User: I'd like to understand the patch of inorganic diphosphatase, from Fulvivirga, that a small helical binder covers, and which side chains suit it.
The target sequence is: MKKITPIRVLNVLNKLLCEFLRSIYHFKPLLFVFSTLLLLNCTNNHYNEPAFSENGMAQMVIEIPAGTNLKYEFNPQSEKFEVEIIDGAKRSVNFLGYPGNYGFIPSTLMDTANGGDGDALDVLLISASLNRGQLIPIIPIAVLKLDDHGENDDKIIAIPAEESLRTINSMSLTDLQNDYPNVEKILKLWFTGYKDGIEFKGWDNEKQAMKVIIQYKK
The starting binder is: SDARMMNAMWLQTTLARAIKNGSSPELIQRIRDVIDEVKNDPDVDDDEVIEKIESFQREVLAQ

Co-folded model of the target and the binder:
């Protein structure tokens, strides 16, 4: 029999409560005052969303929709997706827009004590453009190994778990290389070409991608 | 456990490949049954699941 821990039950109940309180917000003045006090305890920190769906699929949060250039990042302190201002302008890539939806796997941390950069795992999702902030179940298919000025900058390459969202059906690195070699080349060239100082270090397969996700799950 | 999480992901990829490759409904259902077993049984033997996954992978590739 599957057991659900008390903390997981509490997290589900808290999400439901926050959604319910928001839905009643506009109907009763006394409920409004009471609901406002309860909403002070609601948080939406995307880094703490589950790394895995109930069916065991890894998941990602989208930060930068496919085809866009602004470098939005989730700020866990403000709980907003924000873009840095550099010299009076929003930080962007001066290149082709992102070749897929870019973001991170929640509840992961590349621990600096083990050679990581202190950030969650990065994912490039091959699909049509999706929405910033969306939590999407994924199938990891490869690791694009990159070095950014001497630091690990690897990307998990994935497709959507939902069949209707897929633009390609490559389930492995071998599938990608055999059926869509130009997608492989585009991803390599995009990530090594959009800025200076990125070195391509090779590809790892889908099983290694899964191992990396488990290694850095907190 | 790490093994349980790895098996869950690998089963989902195996199912997706079986569907893509047009595997028999019987094979697809056997994969779904193991997914449900891993999800619902906290005492599942991870090594037995690994063996099942490898057997499924061989069967999918043989088609």
């Amino acid at each position: 029999m599957k057991k659900i821990t008390p903390i997981r039950v509490l997290n589900v109940l808290n999400k439901l409560l926050c959604e319910f309180l928001r839905s009643i917000y506009h109907f009763k003045p006394l409920l409004f005052v009471f609901s406002t006090l309860l909403l002070l305890n609601c948080t939406n920190n995307h880094y703490n969303e589950p790394a895995f769906s109930e069916n065991g699929m890894a998941q990602m949060v989208i930060e930068i929709p496919a085809g866009t250039n602004l470098k939005y990042e989730f700020n866990p302190q403000s709980e907003k997706f924000e873009v840095e201002i550099i010299d009076g302008a929003k930080r962007s890539v001066n290149f082709l827009g992102y070749p897929g939806n870019y973001g991170f796997i929640p509840s992961t941390l590349m621990d600096t004590a083990n050679g990581g950069d202190g950030d969650a795992l990065d994912v490039l999702l091959i699909s049509a453009s999706l929405n910033r902030g969306q939590l999407i179940p994924i199938i990891p298919i490869a690791v694009l190994k990159l070095d950014d000025h001497g630091e690990n900058d690897d990307k998990i390459i994935a497709i959507p778990a939902e069949e209707s969202l897929r633009t390609i059906n490559s389930m492995s690195l071998t599938d990608l290389q055999n059926d869509y070699p130009n997608v492989e080349k585009i991803l390599k060239l995009w990530f090594t070409g959009y800025k200076d100082g990125i070195e391509f270090k090779g590809w790892d397969n889908e099983k290694q991608a899964m191992k990396v996700i488990i290694q850095y799950k907190k | 456990s790490d093994a349980r999480m790895m098996n869950a992901m690998w089963l989902q990829t195996t199912l997706a490949r079986a569907i893509k490759n047009g595997s028999s409904p019987e094979l697809i259902q056997r994969i779904r049954d193991v997914i449900d077993e891993v999800k619902n049984d906290p005492d599942v033997d991870d090594d037995e699941v690994i063996e099942k996954i490898e057997s499924f992978q061989r069967e999918v590739l043989a088609q």

Model: The covered patch has two characters. One side is largely nonpolar: the target's Phe52, Met57, Ile139, Met210 and Ile214, with Lys207 and Lys211 among them. The other is more polar, with Asn169 and Asp175 close to Met171, while Glu54, Asn55 and Gly56 form a loop at the edge. The binder's first helix supplies most of the contacts: Met5, Met6 and Met9 on the nonpolar side, Arg17 and Lys20 by Asp175. Lys39, on the second helix, reaches the loop. The structures and binding effects discussed here are all computed; none has been measured.

User: Start with W10I. Trp10 is on the binder's first helix and rests against the target's Lys207. If this substitution were adopted, would it be worth keeping for binding?

Model: Yes, binding is predicted to improve plainly, so W10I is carried into the reference. Ile10 touches the target's Met210 instead of Lys207, and the binder's Lys39 now also lies against Glu54. A likely reason is that a mid-sized nonpolar side chain suits Met210 better than a bulky aromatic ring does.

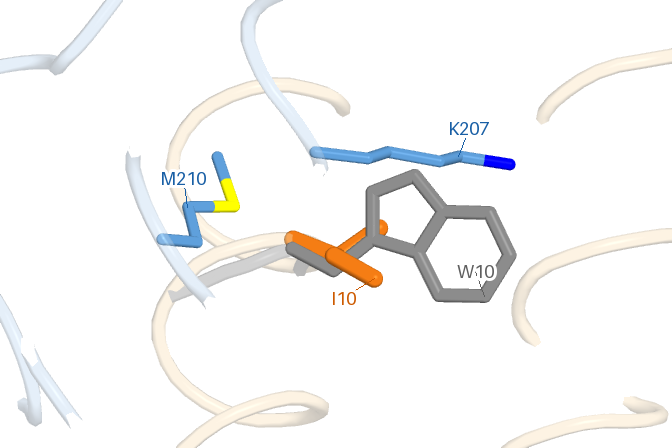
W10I on the binder, with the old side chain in gray, the new one in orange, and the target's Lys207 and Met210 in blue. Here and below, any dashes link polar atoms that lie close in one sampled model; the description keeps to bonds found in a majority of the models.

User: Next, I10V/Q12R. Ile10 touches Met210, while Gln12 hydrogen-bonds to the backbone of the target's Asn55 and lies against Met57. Should I prioritize this pair when choosing which binders to make?

Model: No, deprioritize it; predicted binding falls, and the reference stays as it was. Arg12 keeps the hydrogen bond and the Met57 contact and adds contact with Asn55, but Val10 touches Lys207 rather than Met210. Contacts made by the binder's Met6, Ala8 and Lys39 also disappear. Valine's smaller size may cost contact with Met210, though the pair can't show which substitution does the harm.

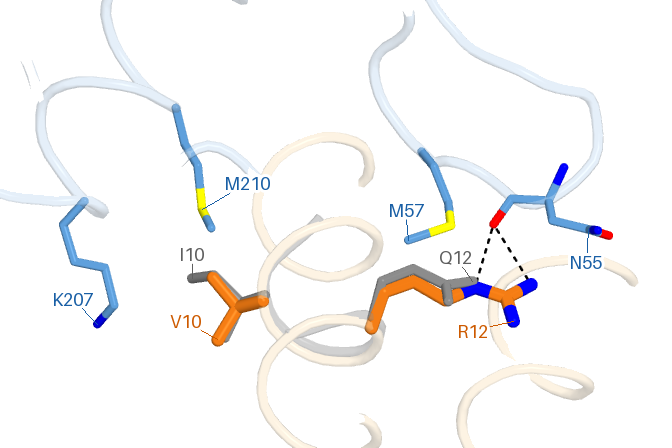
I10V/Q12R on the binder, with the target's Asn55, Met57, Lys207 and Met210.

User: Now the second helix: I35Y. Ile35 makes only slight contact with the target's Asn55. Is it correct to say that the tyrosine variant outperforms the reference in binding?

Model: Incorrect; it is predicted to underperform by a wide margin, so Ile35 stays. Tyr35 does gain something: hydrogen bonds to the backbone of Asn55 and Gly56, and contact with Asn55 itself. Elsewhere, Ala8 loses Gly56, Lys20 loses its salt bridge with Asp175, and Lys39 loses Glu54. The larger aromatic side chain probably disturbs its surroundings more than its new hydrogen bonds repay.

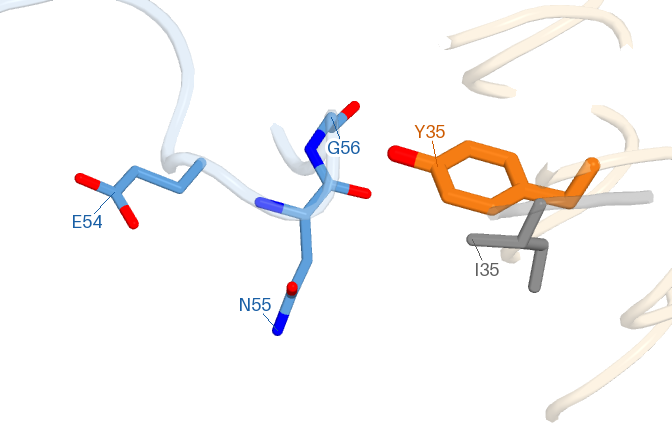
I35Y on the binder, with the target's Glu54, Asn55 and Gly56.

User: Back to position 12, with Q12D alone. Gln12 still bonds to Asn55's backbone and touches Met57. Does the variant retain, exceed or fall short of the reference's binding?

Model: It falls far short, by prediction, and Gln12 remains. The modelling gives no trustworthy placement for this variant, so there are no new contacts to read. Charge is the plausible problem: aspartate brings a negative charge to a loop that already contains the target's Glu54.

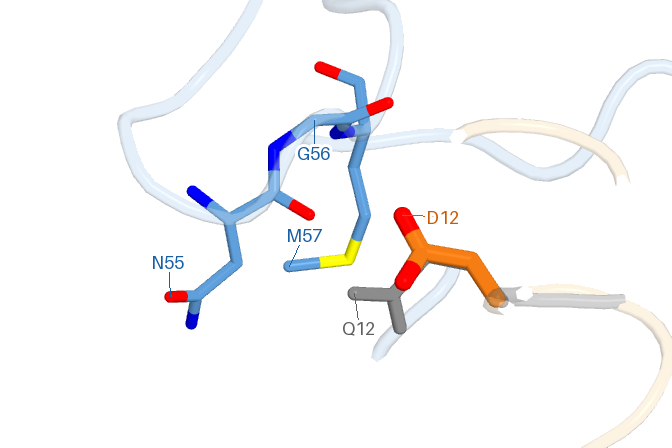
Q12D laid onto the earlier design's pose, with the target's Asn55, Gly56 and Met57.

User: What about M6E? Met6 sits in the middle of the nonpolar side, touching the target's Lys207, Met210 and Ile214. How does the variant stack up against the reference?

Model: Far behind it in predicted binding, so Met6 is kept. Again the computed interface is too uncertain to list contacts. Glutamate might have been expected to pair with Lys207, but putting a charge beside Met210 and Ile214 probably costs more than that attraction could return.

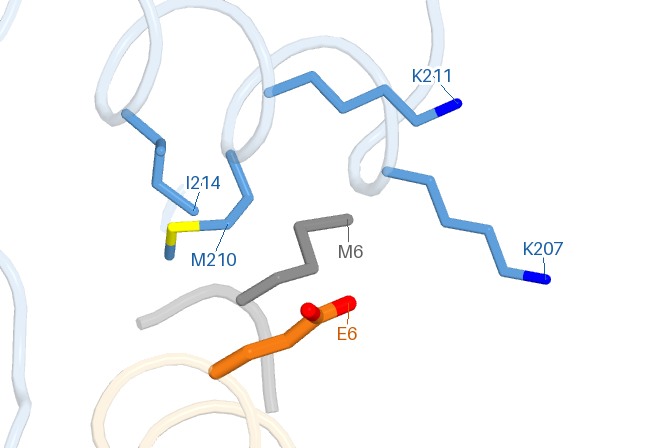
M6E on the binder, with the target's Lys207, Met210, Lys211 and Ile214.

User: Then R17W/I19Y, further along the first helix. Arg17 lies against Met171, hydrogen-bonds to Ser172 and forms a salt bridge with Asp175, all on the target. Ile19 only grazes the target's Glu163. How would you characterise the binding outcome?

Model: Severely impaired binding is expected, and neither substitution is carried forward. No reliable arrangement of the new side chains emerges. Tryptophan has no positive charge to offer Asp175, which is a likely part of the loss, but the two substitutions came together and their shares can't be separated.

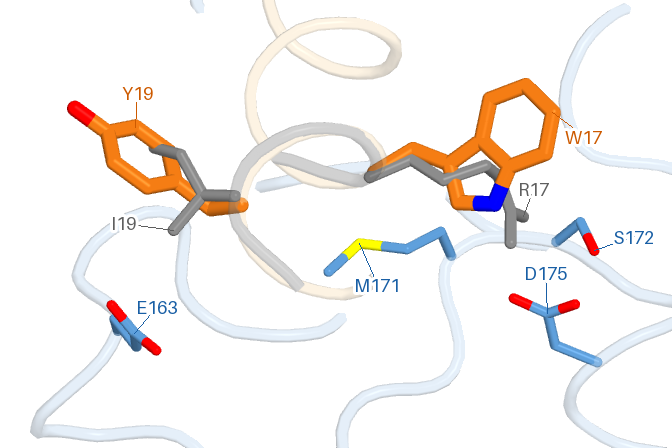
R17W/I19Y laid onto the earlier design's pose, with the target's Glu163, Met171, Ser172 and Asp175.

User: Consider A8K/T13F. Ala8 rests on the target's Gly56, and Thr13 touches Ile139. If both were adopted, would they be worth keeping for binding?

Model: No, binding is predicted to decline sharply, and the reference is unchanged. The model can't place this interface dependably, so the new contacts are unknown. Both substitutions put a much larger side chain where a small one sat close to the target, so crowding is a reasonable suspicion for either or both.

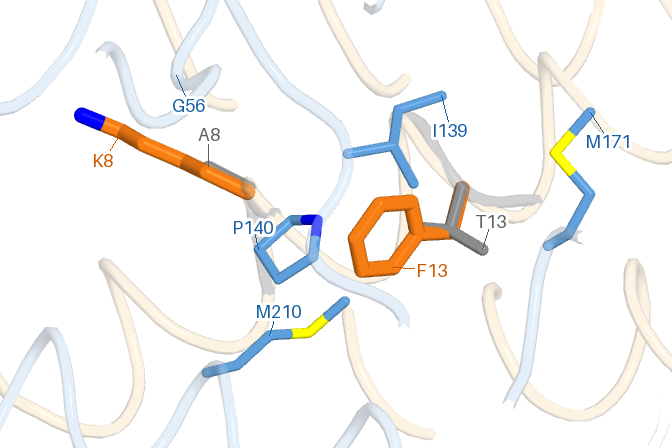
A8K/T13F laid onto the earlier design's pose, with the target's Gly56, Ile139, Pro140, Met171 and Met210.

User: Next is M9V/K39R. Met9 touches the target's Phe52, Met210 and Ile214. Lys39, on the second helix, lies against Glu54 and hydrogen-bonds to Asn55. Should I prioritize this one?

Model: No, deprioritize it; predicted binding falls steeply, and both original residues stay. There is no dependable picture of the new contacts. Valine is shorter than methionine and may fill less of the space between Phe52 and Ile214, whereas arginine at least preserves the positive charge near Glu54. Even so, the pair doesn't reveal which substitution matters more.

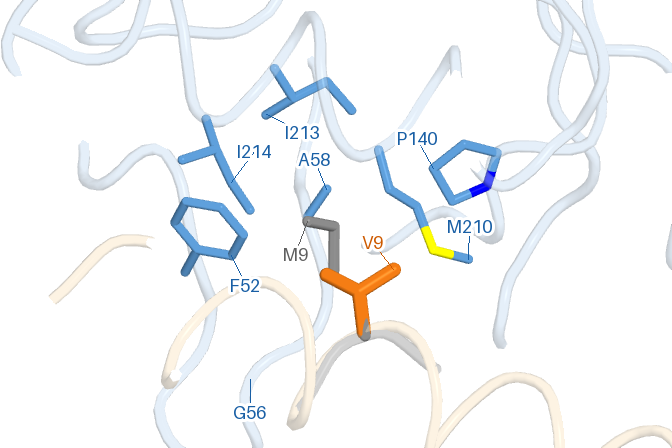
M9V, from the M9V/K39R step, laid onto the earlier design's pose, with the target's Phe52, Gly56, Ala58, Pro140, Met210, Ile213 and Ile214.

User: Position 6 again, this time M6F, where Met6 touches Lys207, Met210 and Ile214. Is it correct to say that this variant outperforms the reference?

Model: No; it is predicted to perform about on par, so the reference keeps Met6. Phe6 holds all three contacts and adds the target's Lys211. Ile10 also gains Lys207, and Lys39 gains a salt bridge with Glu54, but Thr13 loses Ile139. Phenylalanine is nonpolar like methionine, which probably explains why this site tolerates it.

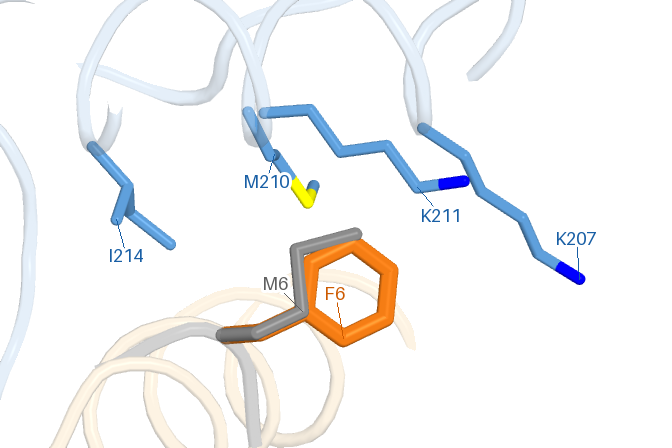
M6F on the binder, with the target's Lys207, Met210, Lys211 and Ile214.

User: Now M5Q/K20E. Met5 touches the target's Phe52, Ile214 and Lys217. Lys20 hydrogen-bonds to Asn169's backbone, lies against Asn169 and Met171, and forms a salt bridge with Asp175. Does the variant retain, exceed or fall short of the reference's binding?

Model: It falls far short in the predictions, and both substitutions are dropped. The modelled interface is too unsure to describe. Glutamate would set a negative charge near Asp175, replacing attraction with repulsion. Glutamine is also more polar than methionine beside Phe52 and Ile214, so either change could contribute.

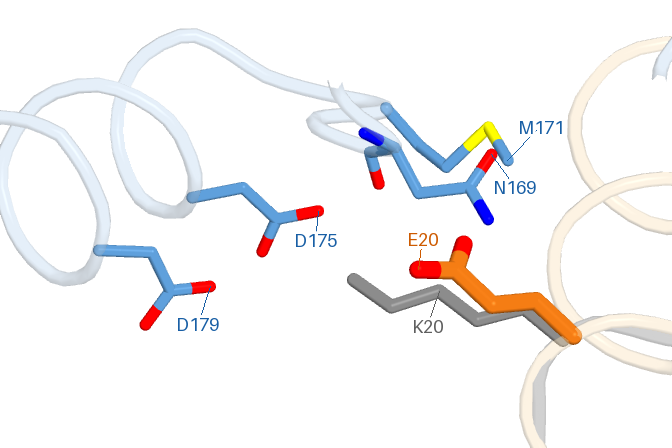
K20E, from the M5Q/K20E step, laid onto the earlier design's pose, with the target's Asn169, Met171, Asp175 and Asp179.

User: Take position 20 by itself, then: K20Y, replacing the lysine with those same contacts to Asn169, Met171 and Asp175. How does it stack up?

Model: Far behind the reference, by prediction, so Lys20 stays. Tyr20 still lies against Asn169, but the backbone hydrogen bond, the Met171 contact and the salt bridge with Asp175 all go. The binder's Met6 also loses Lys207. Since this is a single substitution, the result points to Lys20 itself, and tyrosine's lack of a positive charge is the likely reason.

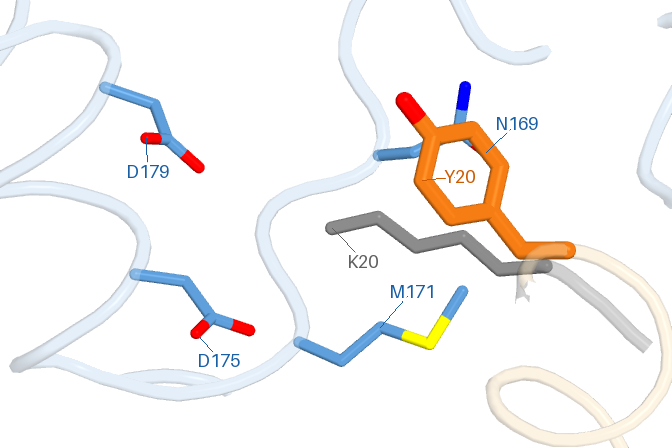
K20Y on the binder, with the target's Asn169, Met171, Asp175 and Asp179.

User: Next, I10M/Q12N. Ile10 touches Met210; Gln12 hydrogen-bonds to Asn55's backbone and touches Met57. How would you characterise the binding outcome?

Model: Improved binding is predicted, by a plain margin, and both substitutions join the reference. Met10 touches Lys207 as well as Met210, while Asn12 keeps both of glutamine's contacts. Lys39 also gains a salt bridge with Glu54. Methionine's longer nonpolar chain may help it reach both residues, but the gain belongs to the pair, not demonstrably to either member.

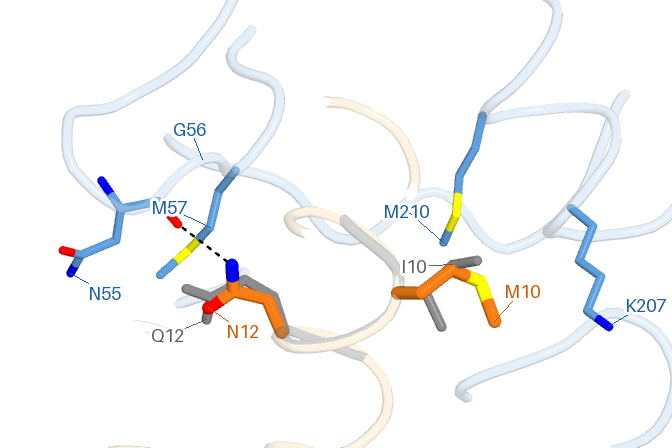
I10M/Q12N on the binder, with the target's Asn55, Gly56, Met57, Lys207 and Met210.

User: With Met10 and Asn12 in place, consider T13I. Thr13 touches the target's Ile139. Would this substitution be worth keeping for binding?

Model: No, binding is predicted to decline, and Thr13 remains. Ile13 keeps Ile139 and adds Met171 and Met210, which sounds favorable. But Met6 loses Lys207, and Arg17 trades its salt bridge with Asp175 for one with Glu206, plus a hydrogen bond to Met171's backbone. The contacts don't settle why this is worse; perhaps the bulkier side chain unsettles its neighbours.

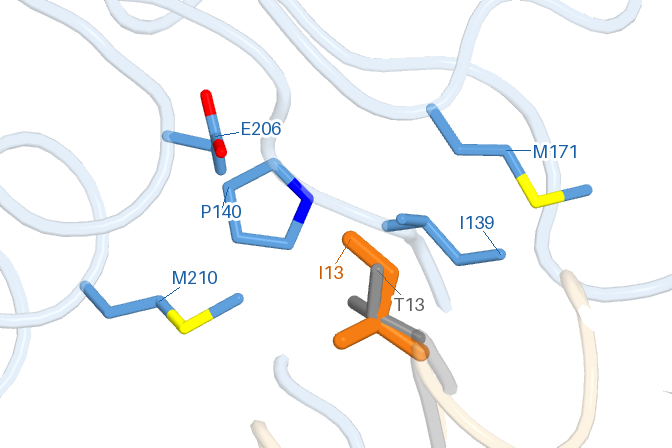
T13I on the binder, with the target's Ile139, Pro140, Met171, Glu206 and Met210.

User: What of D2I/N12Q? Asp2, near the start of the first helix, touches the target's Ile214. Asn12 hydrogen-bonds to Asn55's backbone and touches Met57. Should I prioritize it?

Model: No, deprioritize it; a large drop in binding is predicted, and the reference keeps Asp2 and Asn12. Ile2 still touches Ile214, and Gln12 still touches Met57, but the hydrogen bond to Asn55 is gone. That lost bond may contribute. Glutamine made it in earlier designs, however, so the residue isn't inherently unsuitable, and the effect of D2I can't be separated out.

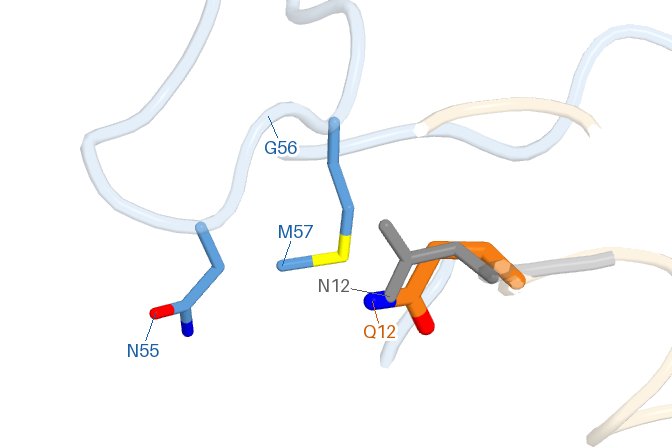
N12Q, from the D2I/N12Q step, with the target's Asn55, Gly56 and Met57.

User: And K39E? Lys39 lies against the target's Glu54 and forms a salt bridge with it. Is it correct to say that the glutamate variant outperforms the reference?

Model: Incorrect; it is predicted to underperform, so Lys39 stays. Glu39 touches Asn55 and hydrogen-bonds to Gly56's backbone, but the salt bridge with Glu54 is lost. Two negative charges near each other would repel, which probably outweighs the new hydrogen bond.

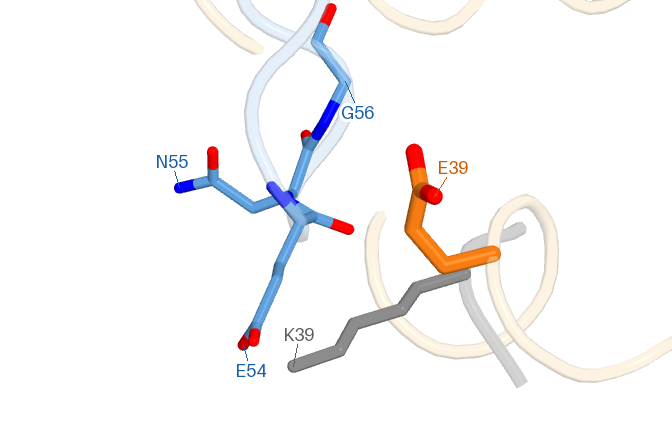
K39E on the binder, with the target's Glu54, Asn55 and Gly56.

User: Where does that leave the binder, and what should I take from it?

Model: The best design is the reference carrying Met10 and Asn12, which amounts to W10M/Q12N relative to the start. Its predicted binding is far better than the starting design's.
The final binder sequence is: SDARMMNAMMLNTTLARAIKNGSSPELIQRIRDVIDEVKNDPDVDDDEVIEKIESFQREVLAQ

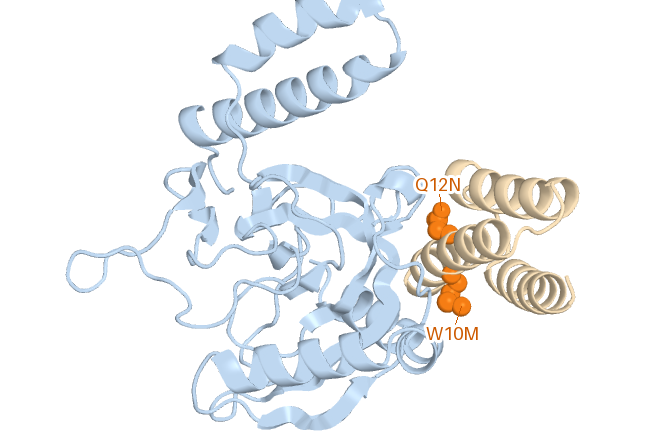
The whole final complex, with the target in pale blue, the binder in pale orange, and the side chains that differ from the start, at positions 10 and 12, as orange spheres.

The predictions favor a nonpolar first-helix face against Phe52, Met210 and Ile214 of the target. Position 6 accepts methionine or phenylalanine about equally, but not glutamate. Methionine is the residue to keep at positions 5 and 9, though their alternatives were tried only in pairs. At position 10, isoleucine is favored over tryptophan, and methionine did well alongside Asn12.

Near Asp175, the target appears to want positive charge. The evidence is clearest for Lys20, where tyrosine alone is predicted to be very costly; Arg17 looks valuable too, but it was replaced only together with Ile19. At the loop, position 12 suits an uncharged polar side chain that can hydrogen-bond to Asn55's backbone. Aspartate there is strongly disfavored, and arginine fared poorly in a pair. Lys39 is favored over glutamate opposite Glu54.

Keep side chains small where the helix runs close to the target: threonine is preferred to isoleucine at position 13, and alanine at position 8 is the cautious choice. Avoid negative charge beside Glu54 or Asp175, and don't judge a substitution by its added contacts alone. I35Y and T13I both gained some, yet their predicted binding fell.